Target, the hydrogenase 3 maturation endopeptidase HyCI from Chloroflexota: MSSSSWKSSLHQMMQRLTSEQIEPIRVAVVGIGNEFRNDDAAGVLVARMLLQYENPGHALILRAGHAPENFTSELRAYRPHLVLMIDAADMGAAPGEVSLIPFDQIDGMTASTHSLPLSMLSRYLTLELNCAIVLIGIQAVSNDVGETVDPSVMMAVHDVAEAIFDVCMVGKSLGWV

Starting binder: METIERLQEKANDPSVSKENREKATEYFVKAVRIVIETGGGELNEDQKKVFREAKELLKEIDQ

A model of the two together, with the target as the first chain:
Amino acid sequence: MSSSSWKSSLHQMMQRLTSEQIEPIRVAVVGIGNEFRNDDAAGVLVARMLLQYENPGHALILRAGHAPENFTSELRAYRPHLVLMIDAADMGAAPGEVSLIPFDQIDGMTASTHSLPLSMLSRYLTLELNCAIVLIGIQAVSNDVGETVDPSVMMAVHDVAEAIFDVCMVGKSLGWV
Amino acid sequence: METIERLQEKANDPSVSKENREKATEYFVKAVRIVIETGGGELNEDQKKVFREAKELLKEIDQ
């Protein structure tokens, strides 16, 4: 799926969720990764950029690091309709390529060393919170120790943050969120 | 982890009865909650009981 295709898919998902709900859509963003492992910082960097925007939406933005399971109480209190998990991935794609991945397909794609695989956490959350969950995967080049993010991955970080911001902010003016 | 993985597999397996898929889902949720609450650490006796019951369900499904 091309980079413009994943943005269209995100847009279509928001439209579908909006048509299914009476109230505005609550979106939670979970930035996953390790800032000290080069490209593995990608998900956390997206969350940091979203938190720095001048007019953030009503979205819940979590810098979850390597332990997203520690934020289940915050997610439960927020009661999201959609959870966007953002993580560096190995999708066999070009560096910085972005894809939306259904949560039941994410095992084996992340370089995560979590005590709980993301697919299990995601399924648990869908059952407990009755929400939709999707992984936004960013193709990584390196997860070696360091704070150097590949330029293509960094471009993807900006692109993903902007796309999420646009969906949440533009969707607010359109009544989606 | 193996027990939770098998619960998830059986919960989604259309060849498993609806009743057993629902039970597998219930135990999946309980087991994942335990892992989250304990951080993957030591289990108390009530938590161990959940995993024992989940294993018994899986044996029944495999028969």
């Amino acid at each position: 799926m091309s980079s413009s295709s994943w943005k269209s898919s995100l847009h279509q998902m928001m439209q579908r969720l909006t048509s299914e709900q009476i109230e505005p859509i609550r979106v939670a963003v979970v930035g996953i990764g390790n800032e000290f492992r080069n490209d593995d910082a990608a998900g956390v960097l997206v969350a940091r950029m979203l938190l720095q925007y001048e007019n953030p939406g009503h979205a819940l933005i979590l810098r979850a690091g390597h332990a997203p399971e520690n934020f289940t109480s915050e997610l439960r209190a927020y009661r999201p309709h959609l959870v966007l998990m953002i993580d560096a991935a190995d999708m066999g794609a070009a560096p910085g390529e972005v894809s939306l991945i259904p949560f039941d397909q994410i095992d084996g794609m992340t370089a995560s060393t979590h005590s709980l695989p993301l697919s299990m956490l995601s399924r648990y959350l869908t059952l407990e919170l009755n929400c939709a969950i999707v992984l936004i995967g960013i193709q990584a080049v390196s997860n070696d120790v360091g704070e150097t993010v590949d330029p293509s991955v960094m471009m993807a970080v900006h692109d993903v943050a902007e796309a999420i911001f646009d969906v949440c902010m533009v969707g607010k003016s359109l009544g989606w969120v | 982890m193996e027990t939770i993985e098998r619960l998830q597999e059986k919960a989604n397996d259309p060849s498993v009865s609806k009743e057993n898929r629902e039970k597998a889902t219930e135990y999946f949720v309980k087991a994942v909650r335990i892992v989250i609450e304990t951080g993957g650490g030591e289990l108390n006796e009530d938590q161990k009981k959940v995993f024992r019951e989940a294993k018994e369900l899986l044996k029944e499904i495999d028969q």

The site on the target comprises helical residues E69, T72, M120, L121, R123, Y124, L127 and E128, with S115, L116 and P117 in a loop. It offers a largely hydrophobic surface with charged groups alongside. The 63-residue binder meets it with its N-terminus and first two helices.

All structures and binding outcomes here are computed, and none has been measured. Each step modifies the working design, the best so far, and is compared with it.

## Step 1: Q8R

Q8, in the binder's first helix, lies against target R123. The binder bearing Q8R is predicted to perform far worse than the working design. It has no reliable docked position, probably because the new positive charge repels R123. Q8 stays.

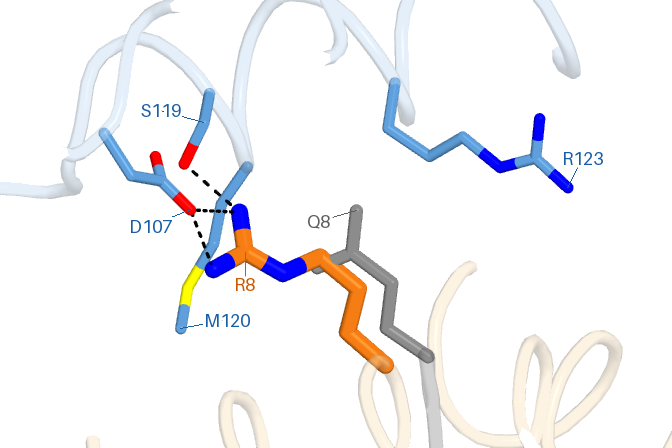
Q8R near target M120 and R123, with the old side chain gray, the new one orange and target residues blue. Each close-up shows one of several predicted models, with close polar atoms joined by dashes; the text follows the consensus of the predictions, so the two can differ.

## Step 2: I36A

I36, in the binder's second helix, contacts target L116 and Y124. With alanine here, the predicted hold on the target is much looser. The binder cannot be placed with confidence, which suggests that a methyl group is too small to cover this hydrophobic patch. I36 stays.

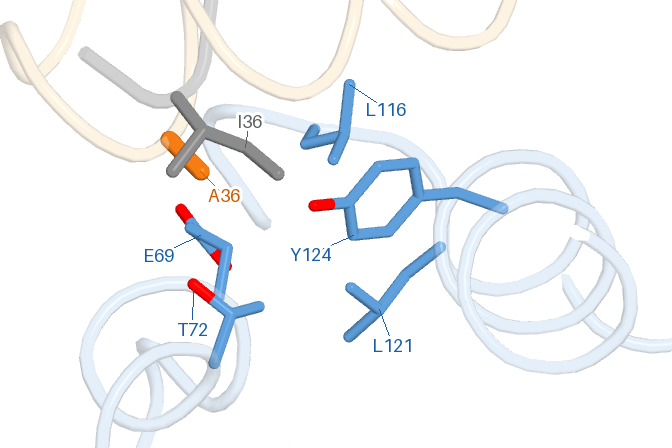
I36A with target T72, L116 and Y124.

## Step 3: V32I and I36F

Binder V32 and I36 both rest on target L116 and Y124. In the variant with V32I and I36F, predicted recognition of the target is far poorer. No dependable complex emerges. Enlarging both neighbors may crowd the interface, though either change could be responsible. Both are dropped.

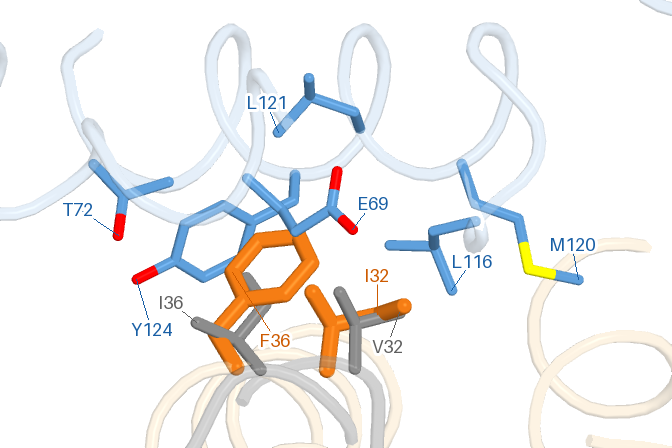
V32I and I36F with target L116, M120 and Y124.

## Step 4: R33E

R33, in the binder's second helix, lies along target Y124 and forms a salt bridge with E128. The binder bearing R33E is predicted to perform about like the working design.

E33 keeps the Y124 contact and adds a hydrogen bond to it, but sits near the like charge of E128. Binder V35 also gains contact with target S115. These gains may offset the lost bridge, which appears dispensable. R33 is retained.

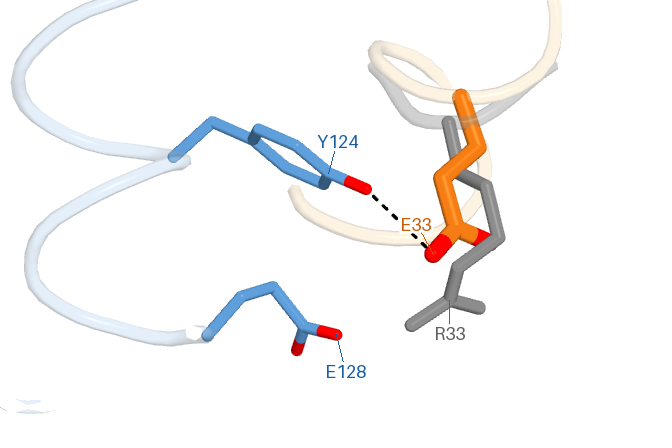
R33E with target Y124 and E128.

## Step 5: F28Y

F28, in the binder's second helix, nestles among target M120, R123, Y124 and L127. Changing it to tyrosine loosens the predicted hold.

Y28 keeps those partners and hydrogen-bonds to the M120 backbone. Binder V32 gains M120, but E5 loses it and V29 loses target E128. Accommodating the hydroxyl may shift the packing at a cost the new bond does not repay. F28 stays.

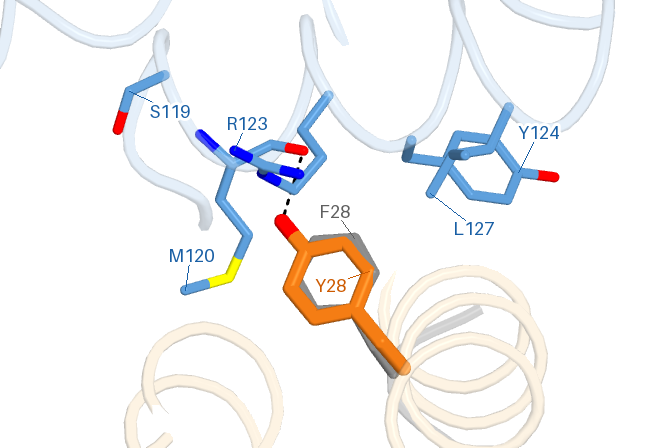
F28Y among target M120, R123, Y124 and L127.

## Step 6: I4P

I4, near the start of the binder's first helix, touches target M120. In the I4P variant, predicted recognition is better.

P4 still touches M120, binder V32 now reaches it too, and V29 loses target E128. Proline is often tolerated in a helix's first turn, and its rigid ring may help seat this end, although the contacts alone do not settle the reason. I4P enters the working design.

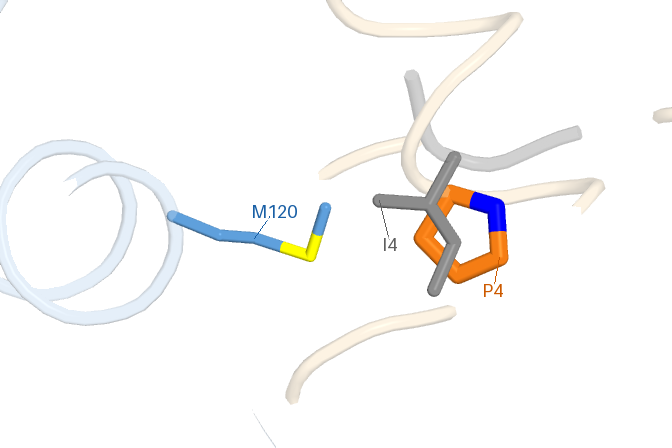
I4P beside target M120.

## Step 7: P4A and V32I

Binder P4 touches target M120, and V32 touches M120 and Y124. The binder bearing P4A and V32I is predicted to underperform the working design.

A4 only grazes M120, while I32 contacts L116, M120 and Y124. Thinner coverage at position 4 or crowding at 32 could account for the loss. Neither change is kept.

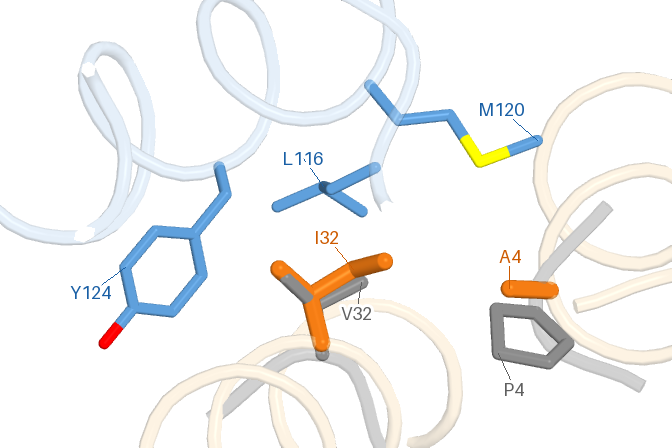
P4A and V32I with target L116, M120 and Y124.

## Step 8: V29D

V29, in the binder's second helix, sits against target Y124 and L127. Aspartate here makes the predicted hold far looser. The binding position becomes uncertain, plausibly because a carboxylate replaces a hydrophobic contact and also lies near target E128. V29 stays.

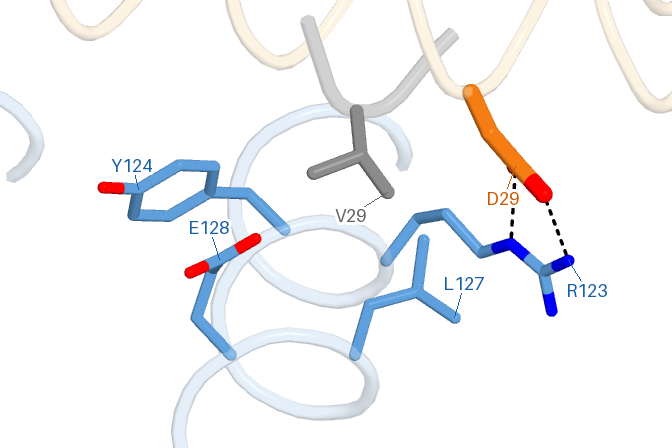
V29D near target Y124, L127 and E128.

## Step 9: M1L and Q8E

M1, at the binder's N-terminus, contacts target L116 and M120, while Q8 lies against R123. With M1L and Q8E, predicted recognition improves.

L1 keeps the same hydrophobic partners, and E8 adds a salt bridge to its contact with R123. Charge pairing is an attractive explanation and fits the result for Q8R, but leucine's share cannot be separated out. Both changes are carried forward.

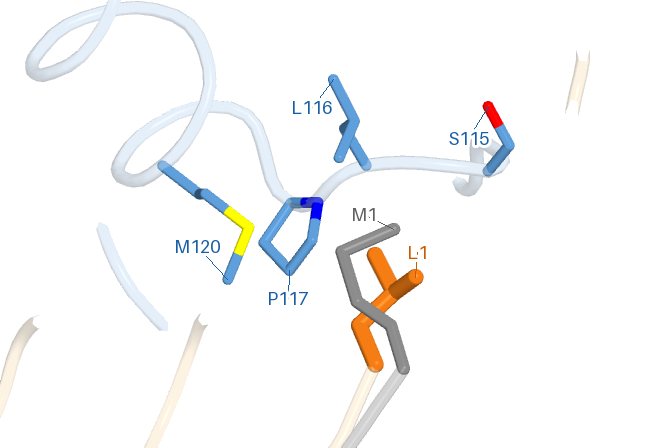
M1L with target L116, P117 and M120.

## Step 10: E5K and N12D

In the working design's first helix, E5 only brushes target M120, and N12 only brushes R123. The binder bearing E5K and N12D is predicted to perform much like the working design.

K5 remains marginal to M120, while D12 forms a salt bridge with R123. With E8 already paired to that arginine, another acid may add little. Neither change is adopted.

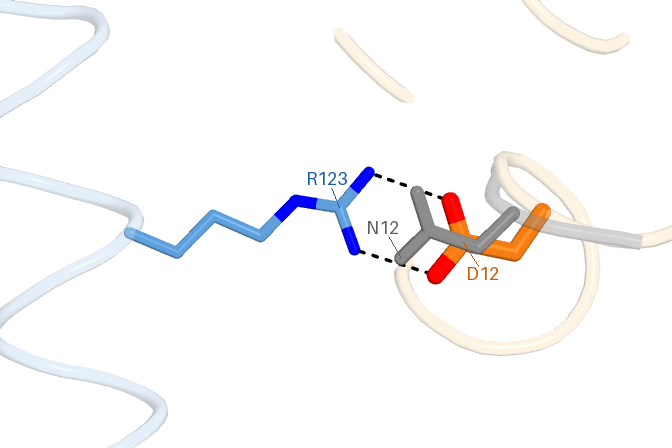
N12D beside target R123.

## Step 11: N12D

Here N12D is made alone, replacing the binder's faint contact with target R123 while E5 stays. The predicted hold is much looser, and no trustworthy docked arrangement is found.

The contacts do not explain the contrast with step 10. K5 may have tempered the negative charge along the first helix, but that is conjecture. N12 stays.

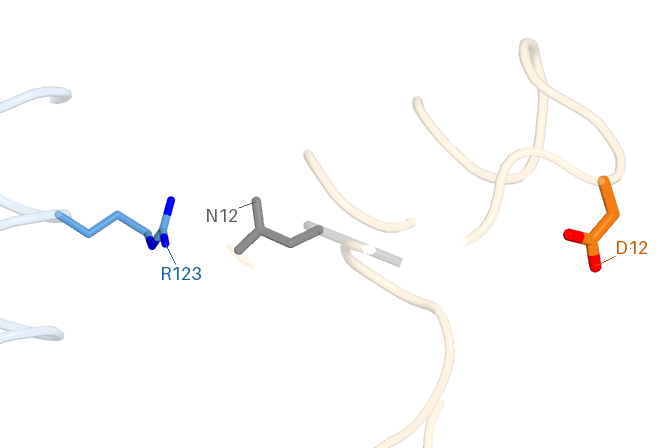
N12D near target R123, with the variant overlaid on the earlier design's pose.

## Step 12: F28S

Binder F28 spans target M120, R123, Y124 and L127. In the F28S variant, predicted recognition is far poorer. The model cannot settle on a complex, probably because small, polar serine leaves the space between those side chains empty. F28 stays.

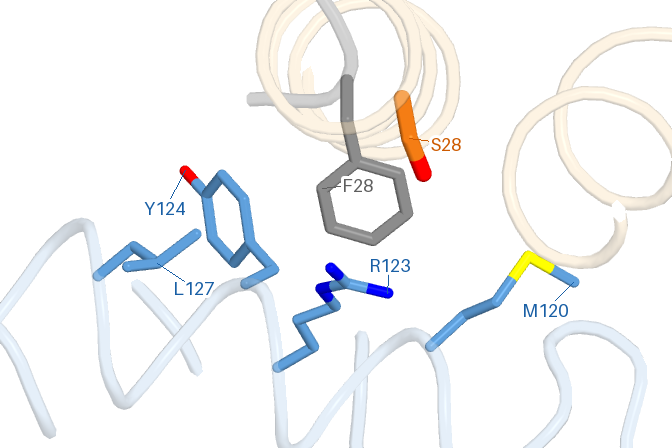
F28S among target M120, R123, Y124 and L127.

## Step 13: N12G and I36L

Binder N12 grazes target R123, and I36 now contacts T72 as well as L116 and Y124. The binder bearing N12G and I36L is predicted to fall far below the working design.

Its placement is unreliable. Glycine could weaken the first helix, or leucine's different branching could spoil the fit at 36, and this pair does not distinguish them. Both are dropped.

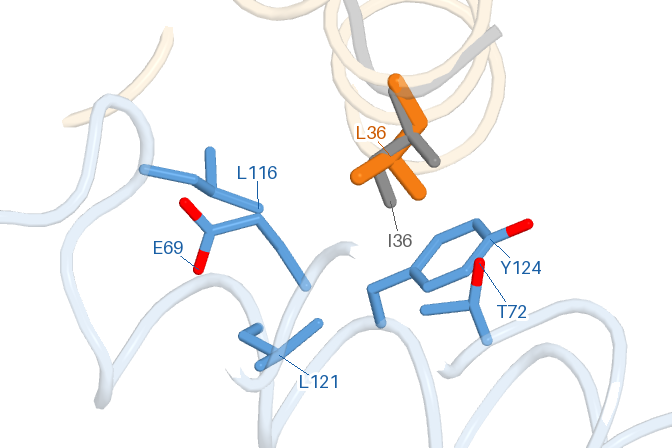
I36L with target T72, L116 and Y124.

## Step 14: V29A

Binder V29 contacts target Y124 and L127. Trimming it to alanine gives a looser predicted hold.

A29 loses L127 and scarcely reaches Y124. The loss is milder than with aspartate, suggesting that this position needs hydrophobic bulk and tolerates a gap better than a negative charge. V29 stays.

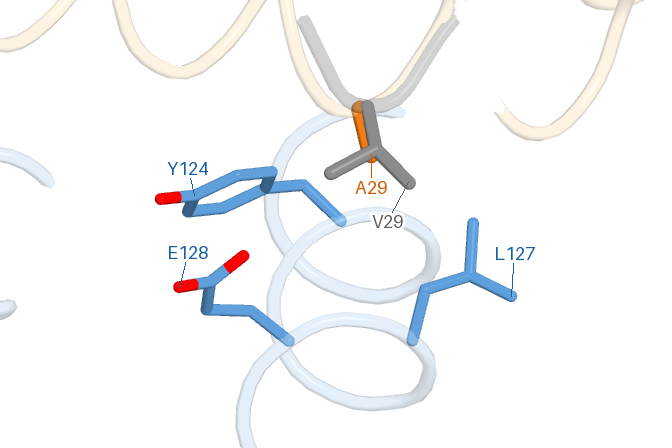
V29A with target Y124 and L127.

## Step 15: F28Q

Binder F28 fills the space bounded by target M120, R123, Y124 and L127. In the F28Q variant, predicted recognition is much poorer, and docking is inconclusive. Glutamine is longer than serine, but its flexible, polar side chain is probably no substitute for a flat hydrophobic ring. F28 stays.

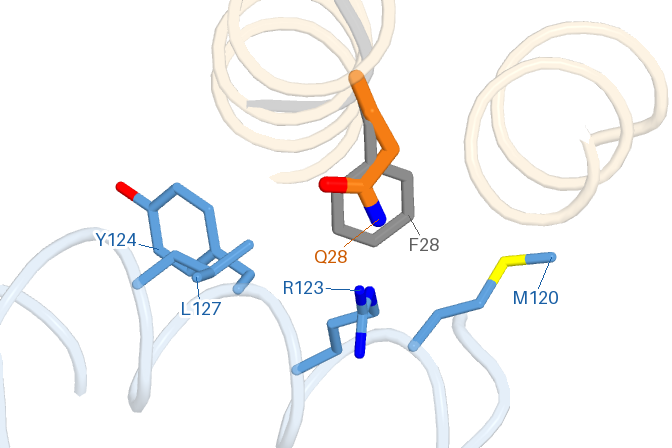
F28Q among target M120, R123, Y124 and L127.

## Step 16: R33L

Binder R33 lies along target Y124 and pairs with E128. The binder bearing R33L is predicted to underperform the working design.

L33 keeps the Y124 contact without the salt bridge. Glutamate also gave up that bridge in step 4, yet added a hydrogen bond and held level. This position may therefore benefit from a polar interaction, which leucine cannot supply. R33 stays.

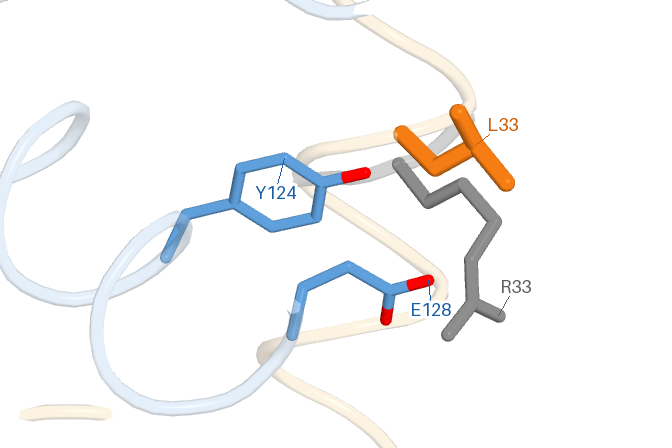
R33L with target Y124 and E128.

## Step 17: A11M

A11, in the binder's first helix, has no consistent contact with the target. Changing it to methionine tightens the predicted hold.

M11 reaches target R123. Its long, flexible side chain probably lies along the arginine's nonpolar stem, adding contact surface that complements the E8 salt bridge. A11M joins the working design.

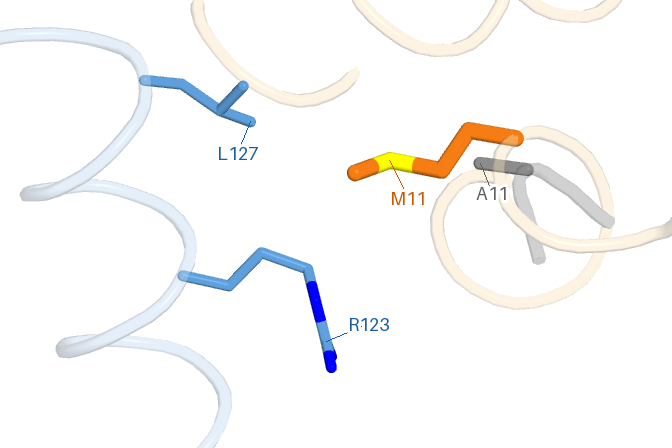
A11M with target R123 and L127.

## Step 18: N12E

Binder N12 makes only glancing contact with target R123. In the N12E variant, predicted recognition is about unchanged.

E12 forms a salt bridge with R123, which E8 and M11 already engage. As in step 10, the extra bridge brings no evident gain. Glutamate's longer reach or greater helix preference may explain why it is tolerated where aspartate alone was not. N12 is retained.

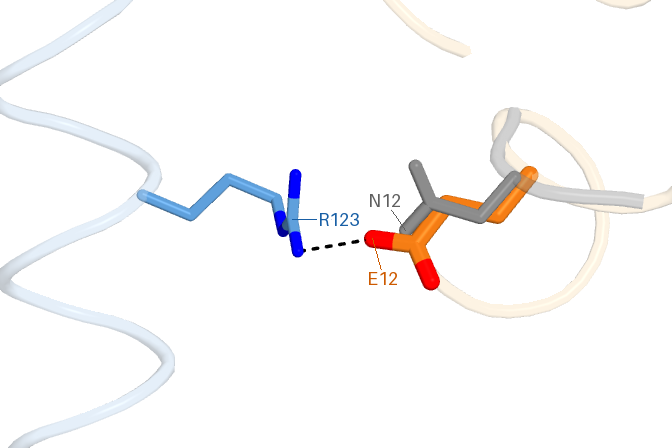
N12E beside target R123.

## Step 19: F28H and I36F

Binder F28 contacts target M120, R123, Y124 and L127, while I36 contacts T72, L116 and Y124. The binder bearing F28H and I36F is predicted to perform far worse than the working design.

No credible binding position results. Histidine is smaller and more polar than phenylalanine, and a ring at 36 may be too bulky, as also suspected in step 3. Neither change is tested alone, and neither is kept.

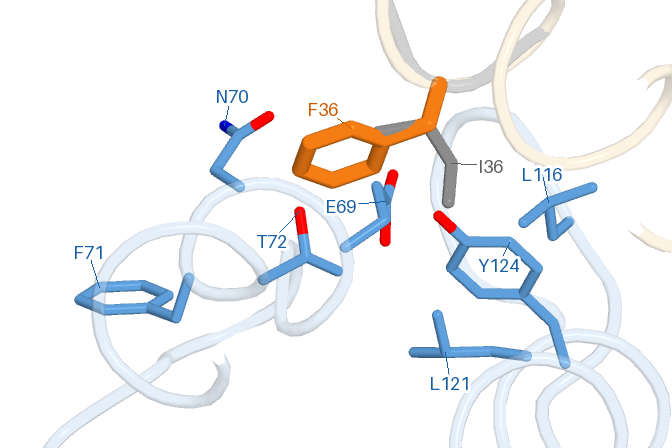
I36F near target T72, L116 and Y124, with the variant overlaid on the earlier design's pose.

## The final design

The best design is the one reached at step 17, carrying M1L, I4P, Q8E and A11M. It is predicted to bind far better than the starting binder, with a confidently modelled interface.

Final sequence: LETPERLEEKMNDPSVSKENREKATEYFVKAVRIVIETGGGELNEDQKKVFREAKELLKEIDQ

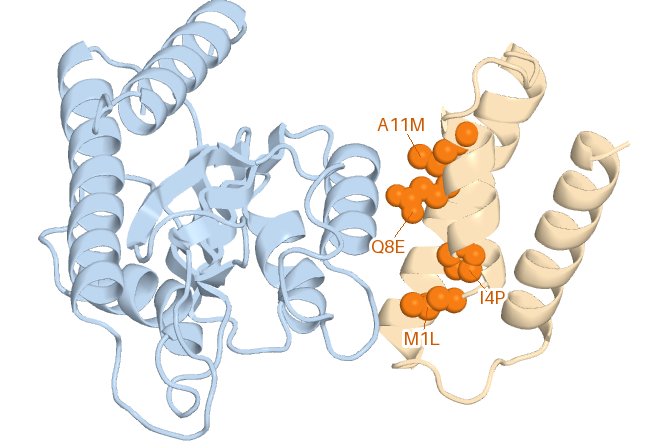
The final complex, with the target pale blue, the binder pale orange and side chains that differ from the start as orange spheres.

## What this target wants

The predictions favor a closely fitted hydrophobic face on the binder's second helix. Position 28 prefers phenylalanine among target M120, R123, Y124 and L127. Valines at 29 and 32 and isoleucine at 36 extend the cover across Y124 and L116, with binder T25 touching L127 and V35 touching L116. Position 33 appears to suit a long polar residue that can interact with target Y124 or E128.

Toward the N-terminus, the predictions favor proline at 4 against target M120 and methionine at 11 against R123. Glutamate at 8, paired with R123, and leucine at 1, against L116, are favored as a pair.

The predictions argue against arginine at 8, polar replacements at 28, aspartate at 29, leucine at 33, and shrinking 29 or 36. Enlarging 32 or reshaping 36 also fares poorly, though only tested in combinations. An extra acid at 12 offers no predicted gain, and aspartate there can be very costly.